# Side-chain replacements in a minibinder against a CdiI C-terminal domain-containing protein

The target, from Terriglobus albidus: MPFSISFRDEPDVIDEELRLAHGDLVIGTFHEELYANLFELSRADYEALWKLALETVLSGQKAALIVYYVSPEQSSNMEWWPMYPDGDIVYFQNQMPWHDRFPEPFSLDAPFALLHNRRTISEDTGDAISEWVVHRSAIEAFLSTFPASPSRPGEAS

The 76-residue starting binder: MEEELEEVLEDLKDLEVEVKNRGDTKLLIKVKQLIFDIKVFIVKLEMKGSLNEEQEKHLKKILKRIVEAFEEFKNS

The predicted pose of the binder on its target:
């Protein structure tokens, strides 16, 4: 079951003041298109946070793939894909946290500090929370090809 | 659905003017946030043609907050 997260080699999507990077998230057979806001974070900033999150989950700690971030001065929310390790399995969820519901302001310096533990039932609705799963080896395989591997000019892996 | 979201966006822009004229700074910030948030979903629809189940859940949560902003203005 594969895993990947990447931006497409495409121009930014521009609509008035919005500037979005178009990307893809693959979790096994599941595929989601990403539209990451570039108002405050660059493509490289998102990729660095993704790398950190993937390394964190492989260490046995919860983390989240941040796919949309804008500060509370501009947007009510952000979007991330929490990852919850459980042995060799990693559970993914999708969340749109409200800035005003965090117990303290979100900080890019400690991006997973406000991530709650895994829940399987929504406290708001009582419905089951959607989850997607891969084996940790899929994340390891992807991370080995990620840009933070040994640098080399112009060579794709 | 895109036409419906464009109508919501126009209603929010009208609300923004009314809230600004009333001098309600706290509600004005909420309305500006919601305008920004809705524009993102309009772009997603333009690019994809549709929203998947998770994106629809997120949009529904934003629409609920939009309704609440209109009610807050009406009741203040």
């Amino acid at each position: 079951m594969p895993f990947s997260i990447s931006f497409r080699d495409e121009p930014d999507v521009i609509d008035e003041e919005l500037r979005l990077a178009h990307g893809d998230l693959v979790i096994g057979t599941f595929h989601e298109e990403l539209y990451a806001n570039l108002f405050e974070l660059s493509r490289a900033d998102y990729e660095a946070l993704w790398k950190l999150a993937l390394e964190t989950v492989l260490s046995g700690q919860k983390a989240a793939l941040i796919v949309y971030y804008v500060s509370p001065e501009q947007s009510s929310n952000m979007e991330w894909w929490p990852m919850y390790p459980d042995g060799d399995i990693v559970y993914f969820q999708n969340q749109m946290p409200w800035h005003d519901r965090f117990p303290e302001p979100f900080s890019l310096d400690a991006p997973f500090a406000l991530l709650h533990n895994r829940r399987t039932i929504s406290e708001d609705t009582g419905d089951a929370i959607s989850e997607w799963v891969v084996h940790r080896s899929a994340i390891e395989a992807f991370l080995s090809t990620f840009p933070a591997s040994p640098s080399r000019p112009g060579e794709a892996s | 659905m895109e036409e419906e979201l464009e109508e919501v966006l126009e209603d929010l822009k009208d609300l923004e003017v009314e809230v600004k004229n009333r001098g309600d700074t706290k509600l004005l910030i909420k309305v500006k946030q919601l305008i920004f948030d809705i524009k993102v979903f309009i772009v997603k629809l333009e690019m994809k043609g549709s929203l998947n189940e998770e994106q629809e859940k997120h949009l529904k949560k934003i629409l609920k907050r939009i309704v609440e902003a209109f009610e807050e203005f009406k009741n203040s």

Binder helix 2 lay across target strands bearing V13, L18, L20 and Y35, reaching the acidic E16 and E17 and the loop from P72 to N77. Binder helix 3 rested against target M96 and W98.

All structures and binding effects here are model predictions, not experimental findings. Each round was compared with the template, the best design up to that point.

## Round 1: F36P+D37E

The prediction for F36P+D37E was a large reduction in binding. Binder F36 had packed against target L18, V70, Q74 and S75, whereas proline only grazed L18 and Y68. E37 kept hydrogen bonds to target S75, S76 and N77. Proline, which removes the ring and tends to disrupt helices, was a plausible cause, though neither replacement was tested alone. The template was unchanged.

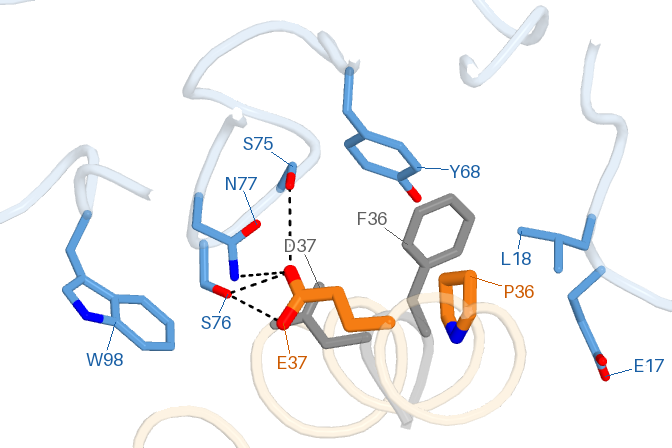
F36P+D37E near target L18, S75, S76 and N77, with old side chains gray, new ones orange and target residues blue. Here and below, any dashes link polar atoms that lie close in one sampled model; a bond that most other predictions lack is treated as absent in the text.

## Round 2: V43L+H58N

Predicted binding under V43L+H58N was improved. Binder V43 had touched target D15 and L20; the longer leucine also reached V13 and L18, apparently covering this hydrophobic patch better. In helix 3, N58 preserved the histidine's packing on target M96 and added a hydrogen bond to N77. Either could have helped, and both entered the template.

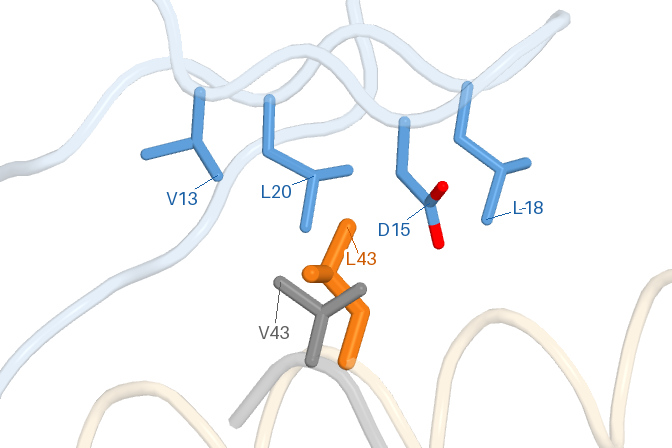
V43L with target V13, D15, L18 and L20.

## Round 3: F36Y+V40A

With F36Y+V40A, the binder was predicted to bind more readily. Y36 retained the phenylalanine's contacts, added packing on target E17 and hydrogen-bonded to target N37. One helical turn away, A40 kept target L18 but gave up Y68. A ring with a hydroxyl seemed to suit this partly polar surface, perhaps helped by a smaller neighbor. Both replacements were carried forward.

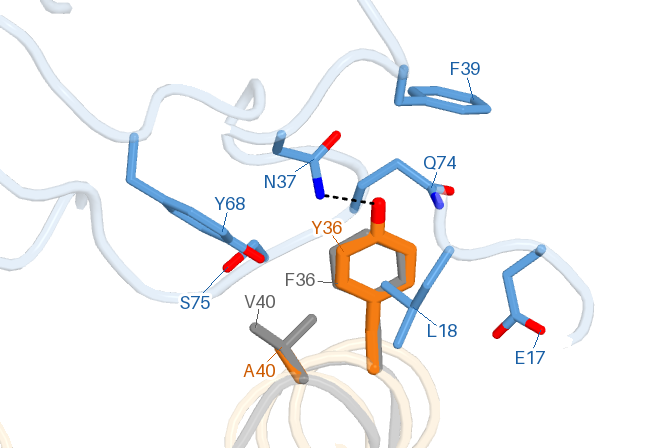
F36Y+V40A with target E17, L18, N37 and Y68.

## Round 4: Q33N+L34T

The binder bearing Q33N+L34T was predicted to engage the target far less tightly than the template. N33 kept the hydrogen bond to the target P72 backbone, and T34 bonded to target S76, which leucine had only brushed. However, binder D37 lost a bond to S76, and binder Y36 left target V70 and S75. The new bonds may have come at the expense of better ones. The pair was dropped.

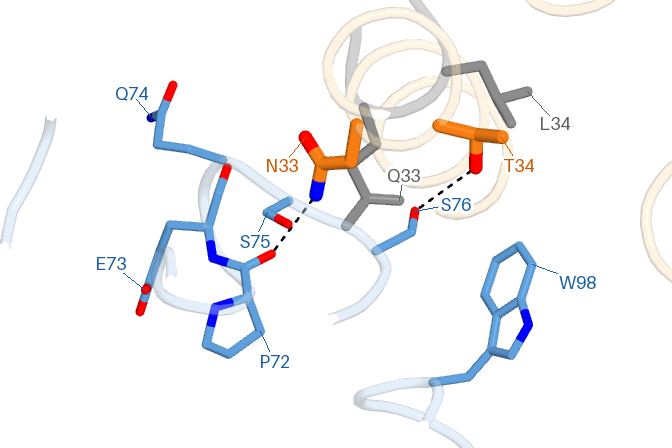
Q33N+L34T beside the target loop from P72 to S76.

## Round 5: K32D+D37M

K32D+D37M was expected to weaken binding greatly. Binder K32 had scarcely reached target Q74, and D32 made no stable contact. Methionine could not reproduce the D37 hydrogen bonds to target S75 and S76; it packed on M96 and W98 instead, and the binder shifted. Losing that polar anchor probably mattered. The template stood.

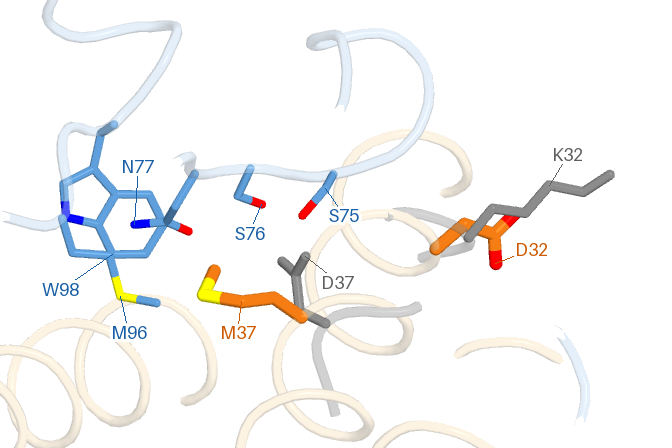
K32D+D37M with target S75, S76, M96 and W98.

## Round 6: E53L+Q55W+N58S

For E53L+Q55W+N58S, the model predicted much poorer binding. Each replacement removed a helix 3 hydrogen bond: E53 to target S130, Q55 to target E79 and N58 to target N77. W55 still packed on E79 and S58 on M96, but packing apparently could not make up for the combined loss. None was retained.

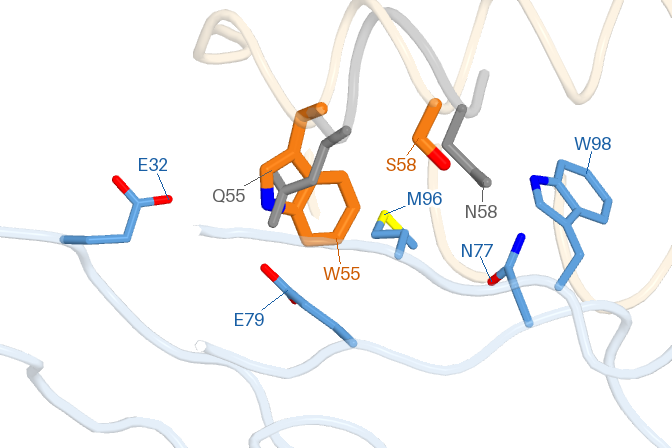
Q55W+N58S with target N77, E79 and M96.

## Round 7: K48R+Q55D+N58D

Predicted binding under K48R+Q55D+N58D was severely impaired. No reliable pose emerged, so the new contacts were unknown. In the template, binder K48 formed a salt bridge with target E32, while Q55 and N58 bonded to target E79 and N77. Added carboxylates near an acidic surface may have been repelled. The template was kept.

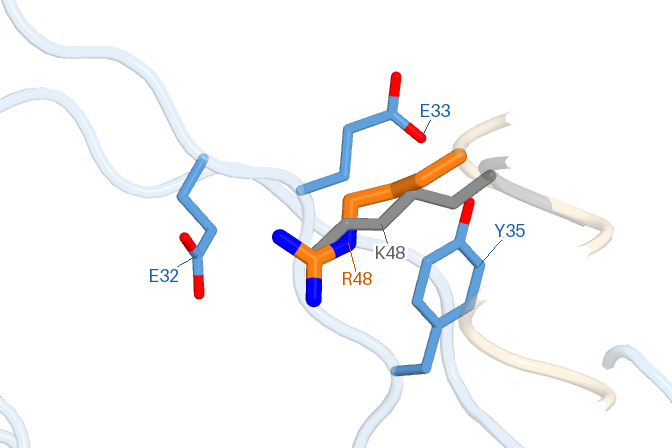
K48R with target E32, E33 and Y35.

## Round 8: E54Y+R65L

With E54Y+R65L, the binder was predicted to bind far less readily. Binder E54 had lain along target N94 to M96, bonding to the M96 backbone; tyrosine kept N94 but turned toward E32 and W81. L65 still packed on target W98 but lost arginine's salt bridge to D100. Bulk at 54 or the missing charge at 65 could have been responsible. Both were discarded.

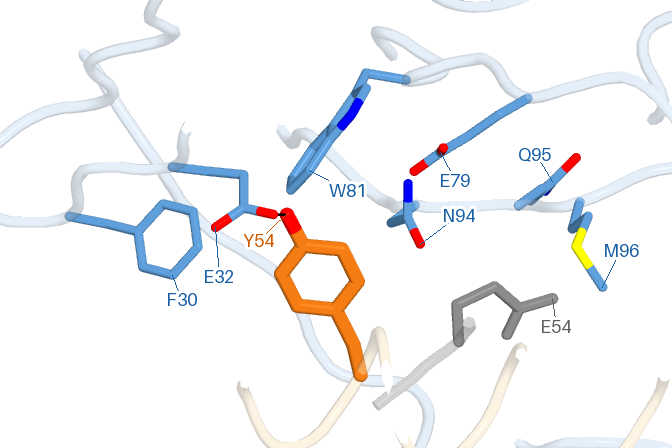
E54Y with target E32, W81, N94 and M96.

## Round 9: L34I+N52T+R65K

The binder bearing L34I+N52T+R65K was predicted to engage much less tightly than the template. I34 lost a marginal contact with target S76. T52, in the binder's loop, kept a hydrogen bond to target E32 but not N94. K65 preserved both the target W98 packing and the D100 salt bridge. These modest changes did not explain so large a decline. The template remained.

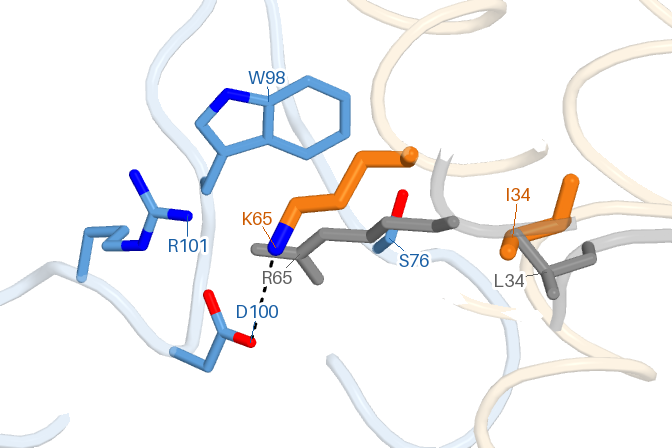
L34I+R65K with target S76, W98, D100 and R101.

## Round 10: Y36F+L43I+F70Y

Y36F+L43I+F70Y was expected to weaken binding. F36 lost the hydrogen bond to target N37 and packing on E17 and Q74, while I43 no longer reached target V13. Binder position 70 made no lasting contact with either side chain. The result was consistent with contributions from Y36 and L43, without separating them, and both stayed in the template.

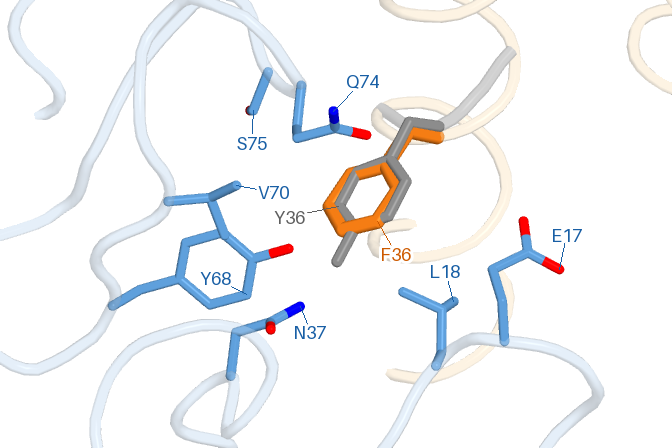
Y36F with target E17, L18, N37 and Q74.

## Round 11: D37S+K39H+E54L

The prediction for D37S+K39H+E54L was sharply reduced binding. S37 lost the bonds to target S75 and S76. H39 traded lysine's salt bridges with target E16 and E17 for a hydrogen bond to D15, and L54 left target M96, packing on W81 and N94. The binder shifted, plausibly because polar attachments on both helices changed together. Nothing was carried forward.

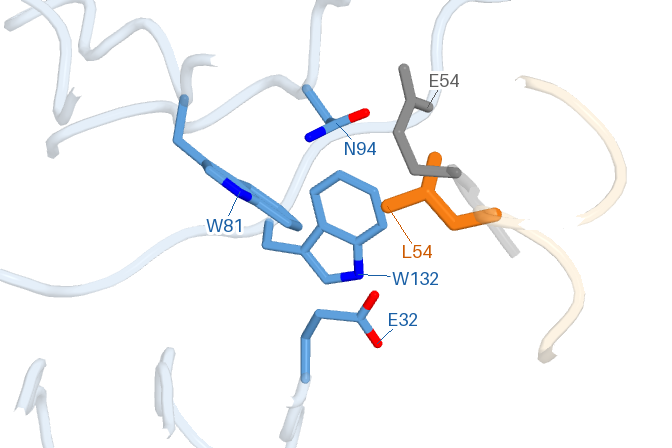
E54L with target E32, W81, N94 and W132, the old binder laid onto the new pose.

## Round 12: D37E+K48W+Q55L

Predicted binding under D37E+K48W+Q55L was greatly impaired. The model could not place the binder reliably. Chemically, W48 and L55 could not reproduce the template's polar bonds to target E32 and E79, and E37 lengthened the side chain facing target S75 and S76. The cause remained unresolved, and the template was unchanged.

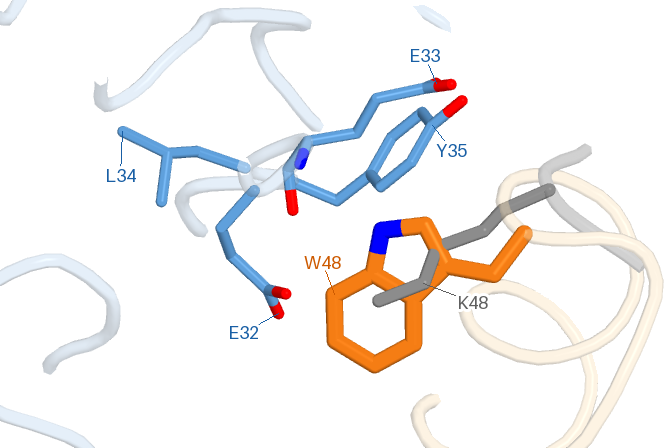
K48W with target E32, E33 and Y35, the variant laid onto the earlier design's pose.

## Round 13: Q33K+M47H+I62L

With Q33K+M47H+I62L, the binder was predicted to bind more readily. K33 kept the bond to the target P72 backbone and packed on E73 instead of Q74 and S75. H47 still met target V13 and Y35, and L62 still met W98. Elsewhere, like-charge approaches disappeared between binder E46 and target D15, and between binder K61 and target R101. Better electrostatics may have contributed. All three replacements joined the template.

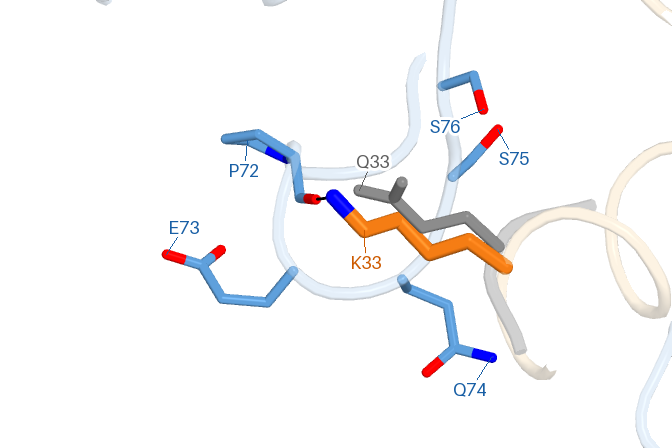
Q33K beside the target loop from P72 to S76.

## Round 14: K44I+E54N

The binder bearing K44I+E54N was predicted to engage about as tightly as the template. I44 gave up the salt bridge to target E79 but kept Y35 and added L20. N54 exchanged the target M96 backbone bond for a bond to E32, packing on N94 and W132. Gains and losses may have balanced. The pair was not adopted.

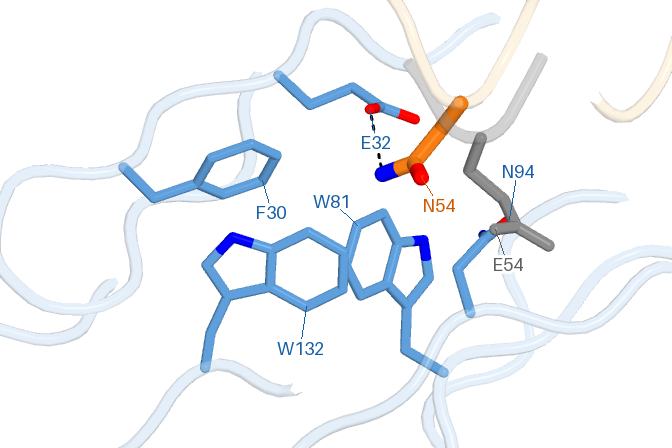
E54N with target E32, N94 and W132, the old binder laid onto the new pose.

## Round 15: K33A+D37Y

K33A+D37Y was expected to weaken binding substantially. A33 lost the target P72 backbone bond. Y37 abandoned target S75 and S76 for Y68, N77 and M96, and bonded to E79. The binder shifted, and its Y36 lost target N37, V70 and Q74, suggesting that the loop contacts had helped seat the ring. The template stood.

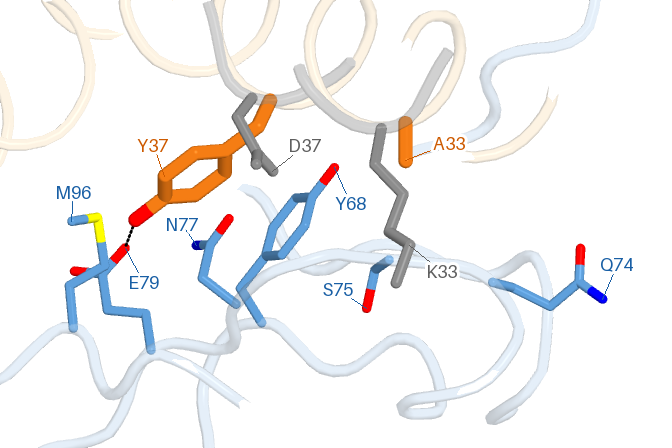
K33A+D37Y with target Y68, S75, N77 and E79, the old binder laid onto the new pose.

## Round 16: K33G+D37T

For K33G+D37T, the model predicted far weaker binding. G33 lost target P72 and only skimmed the loop, while T37 bonded to target N77 instead of S75 and S76. Again the binder moved and Y36 lost target N37, V70 and Q74. Small side chains at 37 thus seemed no better than large ones at holding the loop. The pair was dropped.

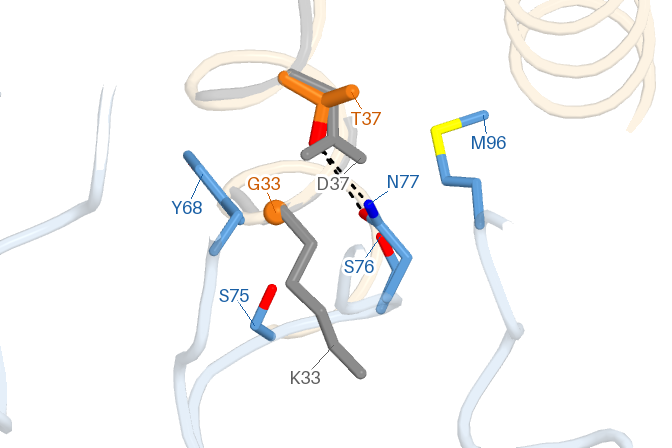
K33G+D37T with target S75, S76 and N77, the old binder laid onto the new pose.

## What the predictions favor

The best design came from round 13 and carried Q33K+F36Y+V40A+V43L+M47H+H58N+I62L. Its interface was modelled with confidence, and its predicted binding was far better than the starting binder's.

The final sequence: MEEELEEVLEDLKDLEVEVKNRGDTKLLIKVKKLIYDIKAFILKLEHKGSLNEEQEKNLKKLLKRIVEAFEEFKNS

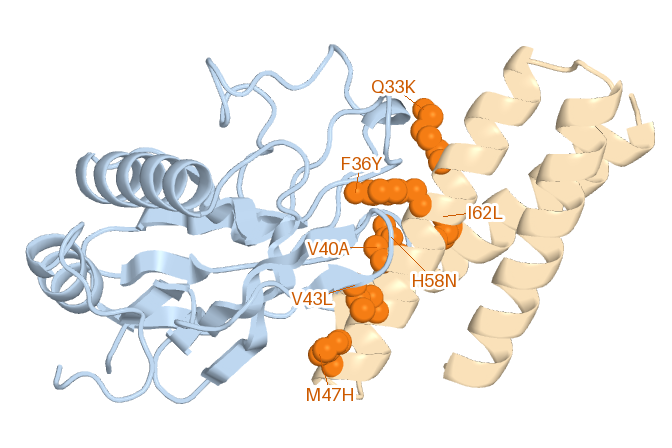
The final complex, with the target pale blue, the binder pale orange and side chains that differ from the start as orange spheres.

On binder helix 2, the predictions favored aspartate at 37 against target S75 and S76, with a long hydrogen-bond donor at 33 reaching the P72 backbone. They favored tyrosine at 36, beside a small residue at 40, and leucine at 43 over target V13, L18 and L20. Lysines at binder positions 39 and 48 complemented target E16, E17 and E32, while the salt bridge from binder K44 appeared replaceable.

On binder helix 3, they favored neutral amides at 55 and 58 for target E79 and N77, and a modest polar side chain at 54. Leucine at 62 and arginine at 65 covered target W98, with the arginine also pairing with D100.

The changes to avoid were proline at binder position 36, shortening position 33, added acids at 55 and 58, and bulky hydrophobic residues at 48, 54 or 55. Above all, every design that replaced D37 was predicted to bind far worse. Because replacements were always combined, these preferences remain inferences from recurring patterns.